# Side-chain changes in a minibinder against BolA

The target was the cell division protein BolA, or possibly one domain of it.

Target sequence: MTSEEIEQLVQDSLDLAEVRVSLEGGHASVIAVSERFADMSRVKKQQLVYGPLKPMITSGELHAVSIKTYTPVEWQRQKKLGMLS

The starting design was a helical minibinder of 93 residues: DKILEKILDKLEKEFDKIQKEINDSLSKLKKKGDKGKKAKEYTEFYEILKKKILDFIEYYKKSNSPYKKDVIEFLKFLLERIELILERLKKLQ

Modelled complex:
Amino acid sequence: MTSEEIEQLVQDSLDLAEVRVSLEGGHASVIAVSERFADMSRVKKQQLVYGPLKPMITSGELHAVSIKTYTPVEWQRQKKLGMLS
Amino acid sequence: DKILEKILDKLEKEFDKIQKEINDSLSKLKKKGDKGKKAKEYTEFYEILKKKILDFIEYYKKSNSPYKKDVIEFLKFLLERIELILERLKKLQ
Repeated sequence: MTSEEIEQLVQDSLDLAEVRVSLEGGHASVIAVSERFADMSRVKKQQLVYGPLKPMITSGELHAVSIKTYTPVEWQRQKKLGMLS
Repeated sequence: DKILEKILDKLEKEFDKIQKEINDSLSKLKKKGDKGKKAKEYTEFYEILKKKILDFIEYYKKSNSPYKKDVIEFLKFLLERIELILERLKKLQ
């Protein structure tokens, strides 16, 4: 399974503005961007993104998942901080 | 809310670090039998971690922390994630 396939799975399951996935072996690092996250608790945002990934964890295609969620404004800030560091 | 976010960031970072270390250890092993042995060791580790998380939940339930509800919710989510990891590790054994 490729990072692009995981991105597409999450995107198809959730109507998000942007999804980015990085794979290292069986560890997927997921970045999800949506205005929906503005009014959600930290746990609810992660649960929402984790849901589509559960079958891949139980099947053994993924060993672990790390999830970061942002609103579009937060994501733009995060990108600027990465450029300045 | 800065204090809450620092607490949750620390918990998340420690959990992610554990997952990464274990994933790296498993991915280095090529033989099925070696992966099975390590999967058994990591199952025992995650059972211990689960018990520690349950202890933290009980600690926060008894506390007067203004953050206890959010911290407990996050810890319960970590337990759910651990249960799926344990199911997968059993398949490797």

The site on BolA combined a helical surface, including R42, V43, Q46, Y50 and K54, with strands carrying E24, H27 and A64 to I67, and a loop containing G60 and H63. The binder met it with helices 1 and 3.

All structures and binding effects described here were computed, and none was measured in a laboratory. Each trial altered the incumbent, meaning the best design so far, and its changes were carried forward only if the variant displaced it.

## Helix 1 beside the target's strands

In trial 1, the K20->R variant was predicted to bind about as well as the incumbent. The binder's K20, in helix 1, only grazed the target's E24 and H27, whereas arginine rested against H27. The closer contact brought no evident gain, and lysine stayed.

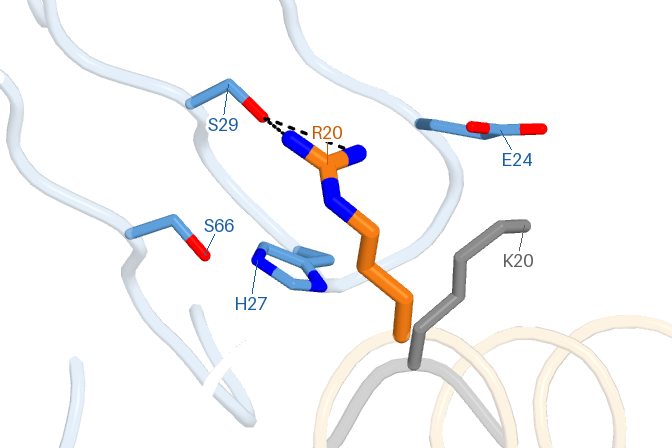
K20->R near the target's E24 and H27, with the old side chain in gray, the new one in orange and target residues in blue. In every panel, a dashed line is a polar contact in that particular model; the description keeps to bonds found in a majority of the models.

In trial 2, E12->K seemed to diminish predicted affinity. The helix 1 glutamate had formed a salt bridge with the target's R42 and a hydrogen bond to Q46. Lysine lost both and only brushed Q46, S66 and I67. A positive side chain was probably a poor partner for the equally positive arginine.

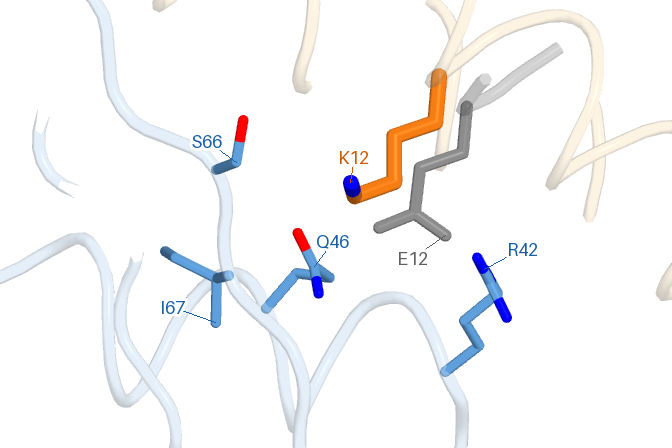
E12->K with the target's R42, Q46, S66 and I67.

Q19->Y, in trial 3, hindered modelled binding. Glutamine in helix 1 had lain against the target's A64. Tyrosine kept that contact, leaned on H63 and hydrogen-bonded to its backbone, while elsewhere the binder's E73 and E87 reached the target's S41 and T58. These added contacts did not explain the decline, a reminder that a busier interface need not be a better one.

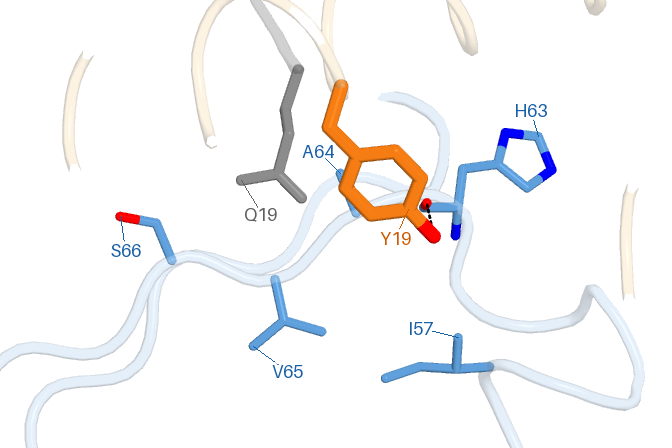
Q19->Y with the target's H63, A64 and V65.

## Around the target's V43 and H63

Trial 4 tested E73->F, and predicted binding moved sharply downward. The helix 3 glutamate had rested on the target's V43. Phenylalanine might look a natural partner for valine, but the variant had no reliable bound arrangement, so its contacts could not be read. The ring may have been too bulky for a spot bordered by the target's polar S41, K44 and Q47.

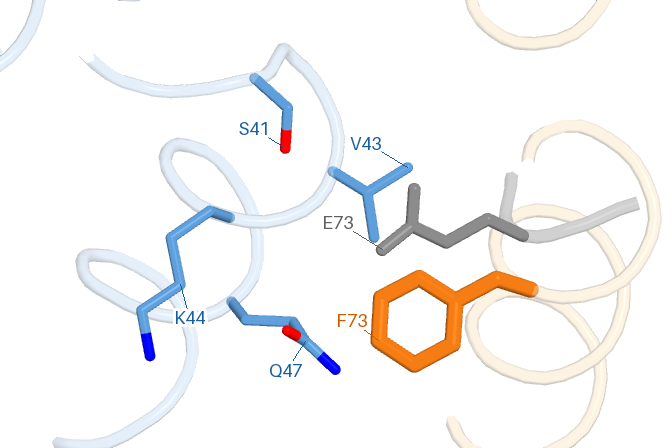
E73->F with the target's S41, V43, K44 and Q47.

The Y42->R variant of trial 5 was a stronger predicted binder and became the incumbent. The binder's Y42, in helix 2, had made no lasting contact with BolA. Arginine lay against the target's H63 and hydrogen-bonded to it, plausibly thanks to its long reach and polar tip. The binder's F74, L84 and R88 also gained contacts with the target's R42, I57 and S59, respectively.

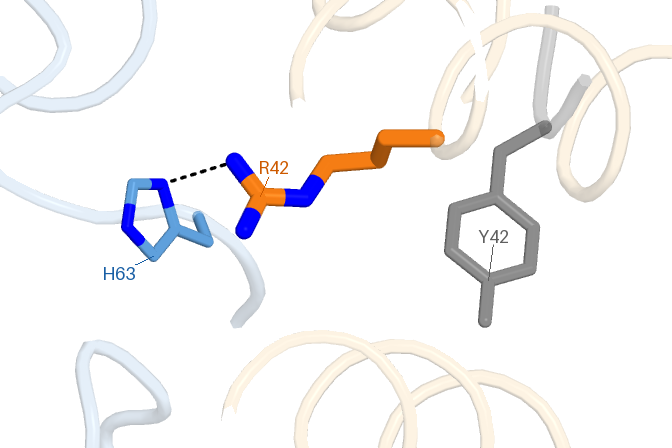
Y42->R with the target's H63.

## The target's R42 and its surroundings

In trial 6, E12->D seemed to enhance computed affinity, and it was carried forward. Like glutamate, aspartate formed a salt bridge with the target's R42 and a hydrogen bond to Q46, so the contacts alone did not explain the gain. Being one carbon shorter, it may have held the same charge in place with less flexibility to give up.

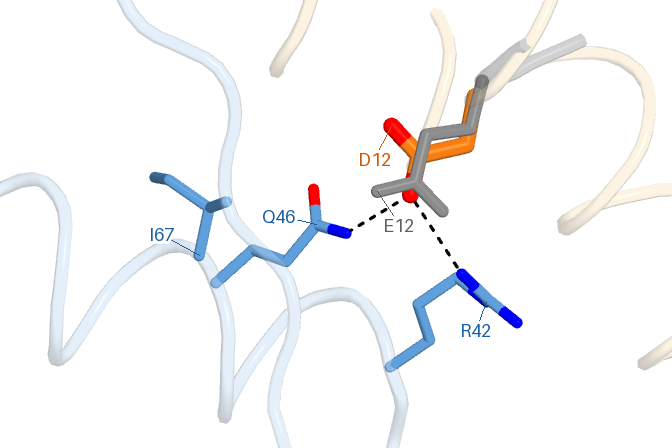
E12->D with the target's R42, Q46 and I67.

L8->F/I85->T, in trial 7, greatly hindered predicted binding. Phenylalanine in helix 1 leaned on the target's R42 as leucine had, and threonine in helix 3 skimmed I57 and H63 as isoleucine had. Elsewhere, the binder's Q19 lost a hydrogen bond to the target's V65 backbone, its R42 left H63, and its F74 left the target's R42. Added bulk or added polarity may have disturbed the helices, but neither change could be blamed individually.

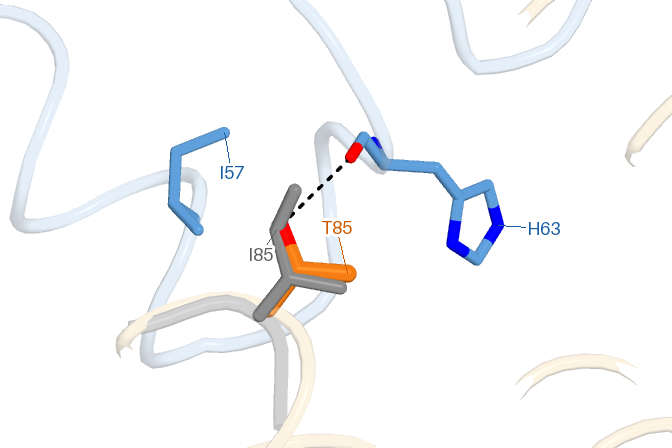
I85->T with the target's I57 and H63.

For D16->E, in trial 8, the direction of predicted binding was downward. Both acids, at this helix 1 position, sat against the target's S66 and hydrogen-bonded to it. The contacts offered no explanation, although the longer glutamate may have fitted the gap less comfortably.

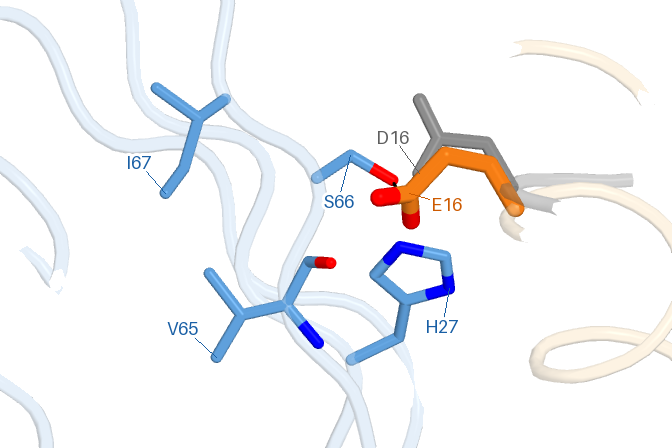
D16->E with the target's H27, V65, S66 and I67.

The L8->E variant of trial 9 was a far weaker binder than the incumbent in the model. Leucine had lain against the target's R42, but glutamate scarcely reached R42 or V43, and the binder shifted. Its N23 and D24 gained contacts with the target's H63, while its E5 lost the salt bridge to R42, D12 its bond to Q46, and D16 its packing on S66. An arginine has a hydrocarbon stem as well as a charged tip, and this position apparently needed a nonpolar side chain against that stem.

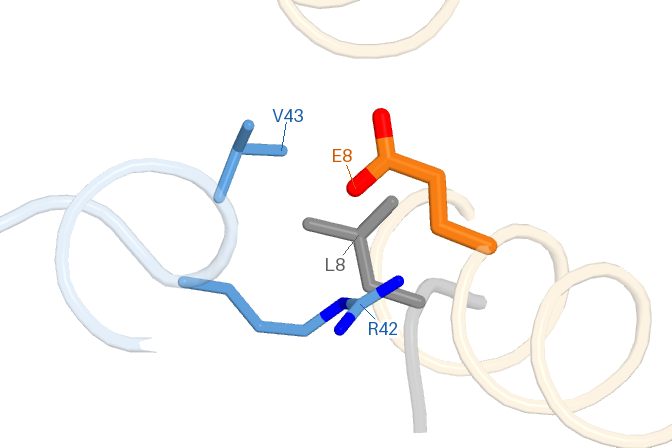
L8->E with the target's R42 and V43.

In trial 10, F74->I seemed to diminish predicted affinity severely. The helix 3 phenylalanine had covered the target's R42 and V43, and with isoleucine no dependable binding pose emerged. A shorter, branched side chain probably could not replace the broad, flat ring, although both are hydrophobic.

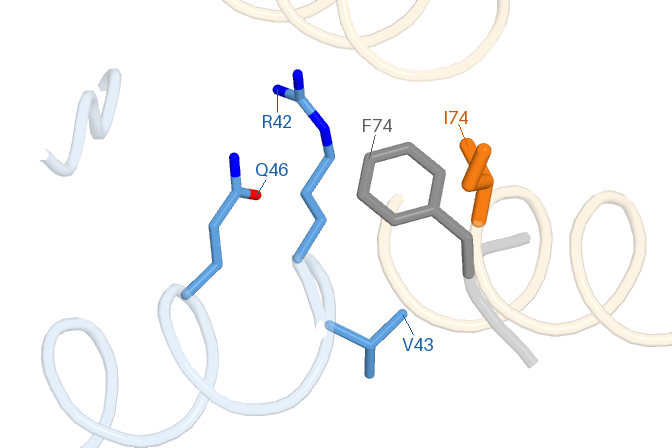
F74->I, laid onto the earlier design's pose, with the target's R42, V43 and Q46.

## From the target's E24 and H63 to Y50

D24->R/R88->Q, in trial 11, helped modelled binding, and both changes entered the incumbent. The binder's D24, in helix 1, had placed a negative charge near the target's E24, and arginine turned that pairing into a salt bridge. In helix 3, glutamine rested on the target's G60 just as arginine had. Replacing repulsion with attraction was the more obvious explanation, but neither change was tested alone.

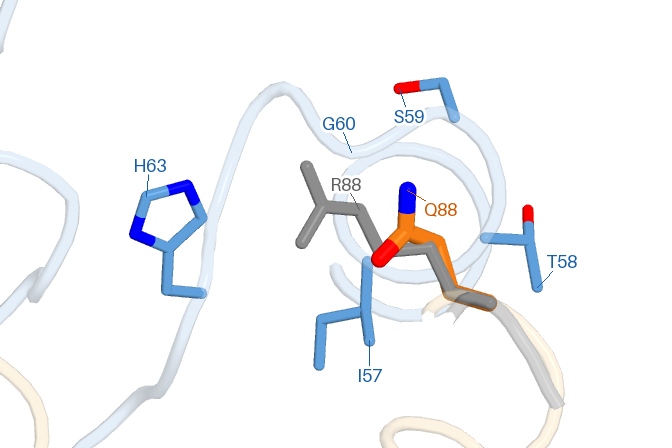
R88->Q with the target's T58, S59, G60 and H63.

Trial 12 made the change R42->L in the binder's helix 2, and predicted binding went down. Arginine had lain against the target's H63, whereas leucine, like the original tyrosine, found no stable contact. The binder's L84 also left the target's I57. New contacts from the binder's N23 to the G26 and H27 backbones, and from its L26 to H63, evidently did not compensate. Of the residues tried here, only arginine seemed able to engage the histidine.

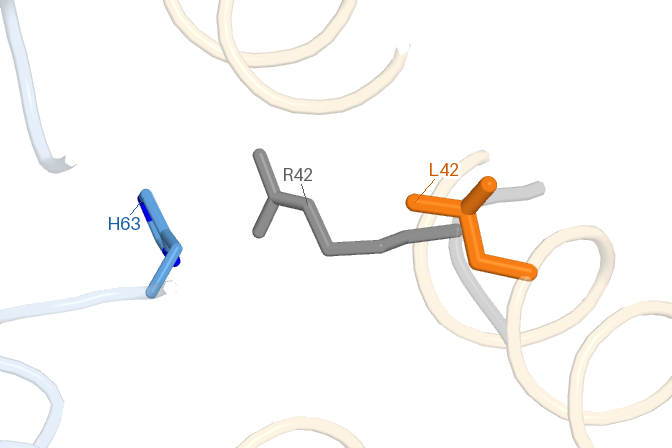
The binder's R42->L with the target's H63.

The K38->V/R81->M variant of trial 13 was predicted to bind more weakly than the incumbent. Neither residue at position 38, in helix 2, made steady contact with BolA. The binder's R81, in helix 3, had rested on the target's Y50 and hydrogen-bonded to the V65 backbone. Methionine touched both residues but could not donate that bond, a plausible cause that this pair alone could not establish.

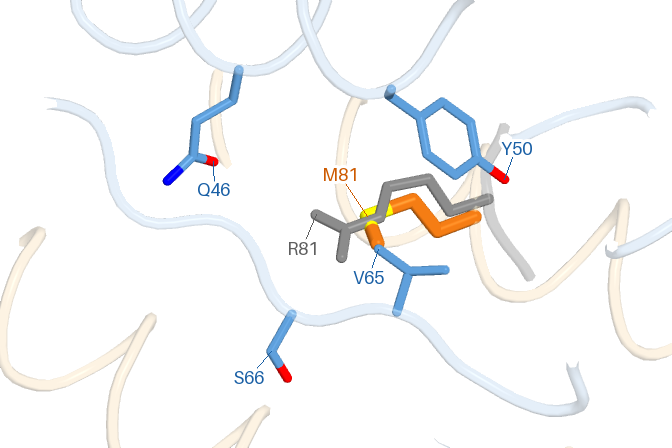
R81->M with the target's Q46, Y50, V65 and S66.

In trial 14, S27->Q seemed to leave computed affinity intact. The helix 1 serine had no persistent target contact, and the longer glutamine merely brushed the target's E24 and G25. The position was probably too peripheral for this change to matter, and serine remained.

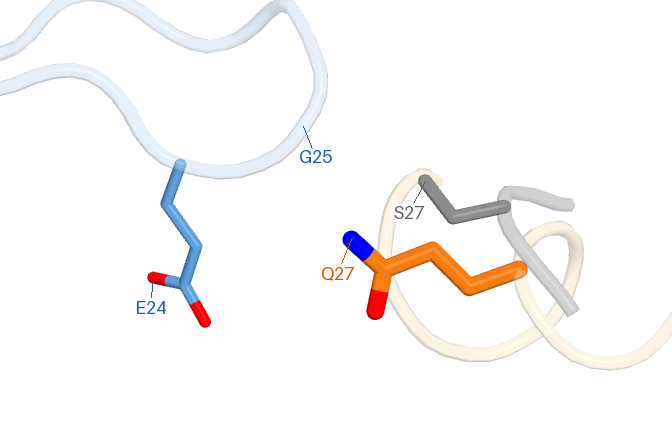
S27->Q with the target's E24 and G25.

I85->V, in trial 15, was roughly binding-neutral in the model and was not kept. Both helix 3 side chains only grazed the target's I57 and H63, so trimming a carbon apparently cost little. Because valine is nonpolar, this did not reveal whether threonine had contributed to the loss in trial 7.

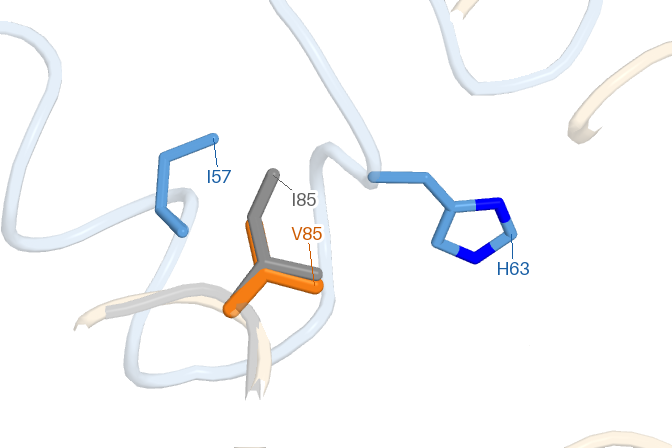
I85->V with the target's I57 and H63.

Trial 16 repeated K20->R on the updated incumbent, and predicted binding moved in neither direction. Lysine now already rested on the target's H27, and arginine did the same. Either long, basic side chain appeared adequate, so lysine again stayed.

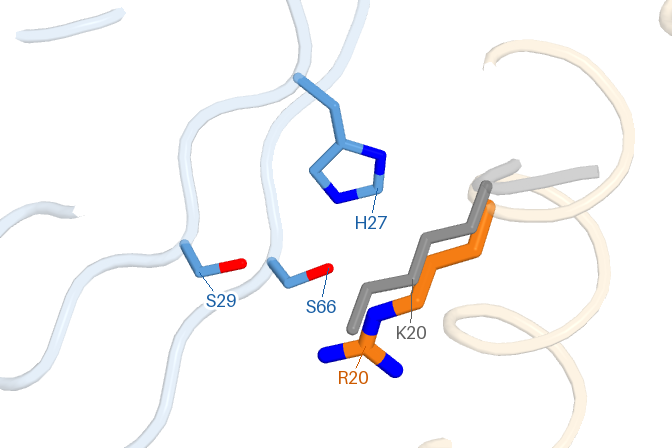
K20->R with the target's H27, S29 and S66.

## Along the target's Y50, S66 and V43

In trial 17, the R81->M variant was a far weaker predicted binder than the incumbent. Methionine stayed against the target's Y50 but lost arginine's hydrogen bond to the V65 backbone. Made alone, the change supported the inference that this position needed a hydrogen-bond donor as well as packing. The loss was milder in trial 13, where methionine also touched V65, but the contacts gave no clear role to K38->V.

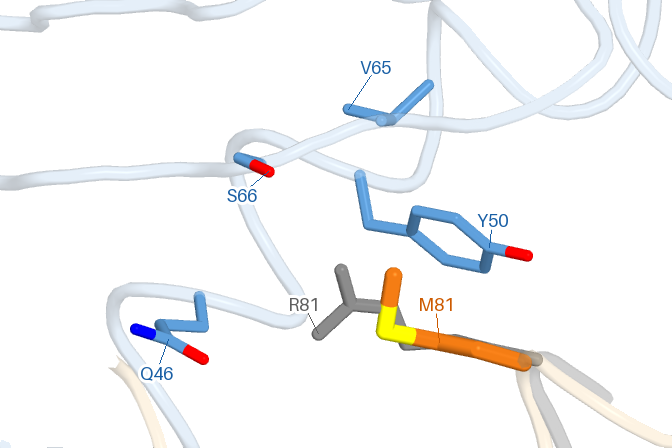
R81->M with the target's Q46, Y50, V65 and S66.

D16->N/F74->L, in trial 18, seemed to diminish modelled affinity. Asparagine still touched the target's S66 but lacked aspartate's hydrogen bond. Leucine still covered the target's V43 but, unlike phenylalanine, missed its R42. Either loss could have mattered, and their shares could not be separated.

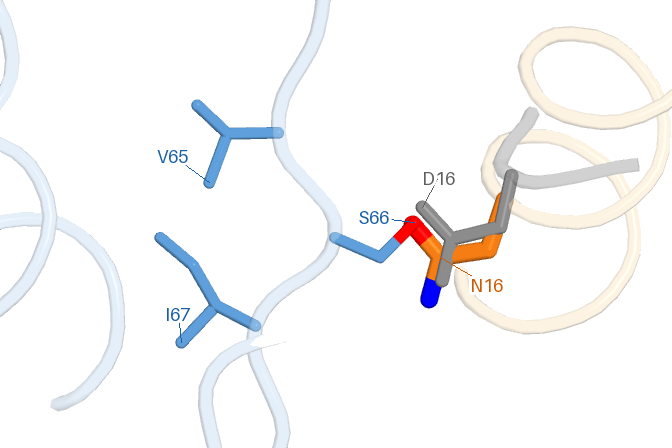
D16->N with the target's V65, S66 and I67.

F74->Y, in trial 19, hindered predicted binding. Tyrosine kept the ring's contacts with the target's R42 and V43, but the binder's D12 lost its hydrogen bond to Q46. The added hydroxyl may have disturbed this closely fitted patch. Together with the isoleucine and leucine variants, this suggested a preference for an unadorned aromatic ring.

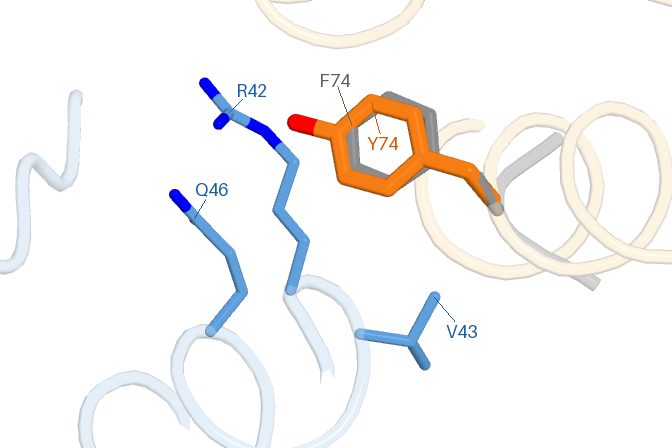
F74->Y with the target's R42, V43 and Q46.

## What the site wanted from a binder

The best design came from trial 11 and carried E12->D/D24->R/Y42->R/R88->Q. It was predicted to bind far better than the starting design, with a confidently modelled interface.

Final sequence: DKILEKILDKLDKEFDKIQKEINRSLSKLKKKGDKGKKAKERTEFYEILKKKILDFIEYYKKSNSPYKKDVIEFLKFLLERIELILEQLKKLQ

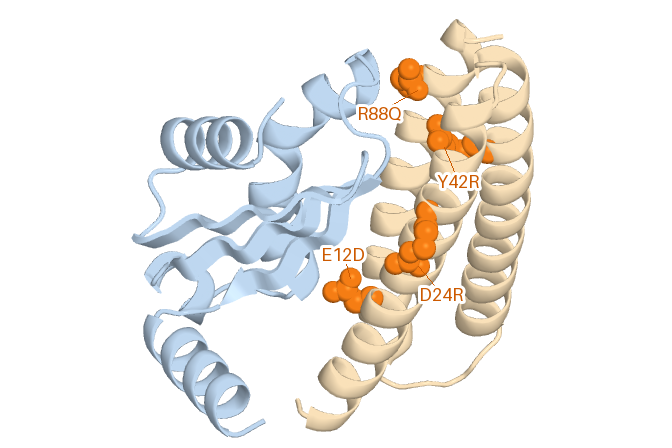
The final complex, with the target in pale blue, the binder in pale orange and side chains that differ from the start as orange spheres.

Around the target's R42, the predictions favored both charge pairing and nonpolar cover. The binder's E5, D9 and D12 supplied salt bridges, with aspartate preferred at 12, while L8 and F74 provided packing. Its E73 was better left against the target's V43 than replaced by a ring.

Along the target's strands, they favored the binder's short D16 at S66, Q19 at A64 and the V65 backbone, and lysine or arginine at 20 against H27. The binder's R81 linked the target's Y50 to the V65 backbone, and arginine at binder position 42 reached H63. R24 opposite the target's E24 was favored in combination with Q88. The binder's N23, F77, E80, L84 and K91 also contacted the target but were never varied.

The predictions argued against a positive charge at binder position 12, an acid at 8, a longer acid at 16, tyrosine at 19, and replacing R81 or R42 with the nonpolar residues tried. At position 74, they favored phenylalanine over both smaller aliphatic side chains and tyrosine.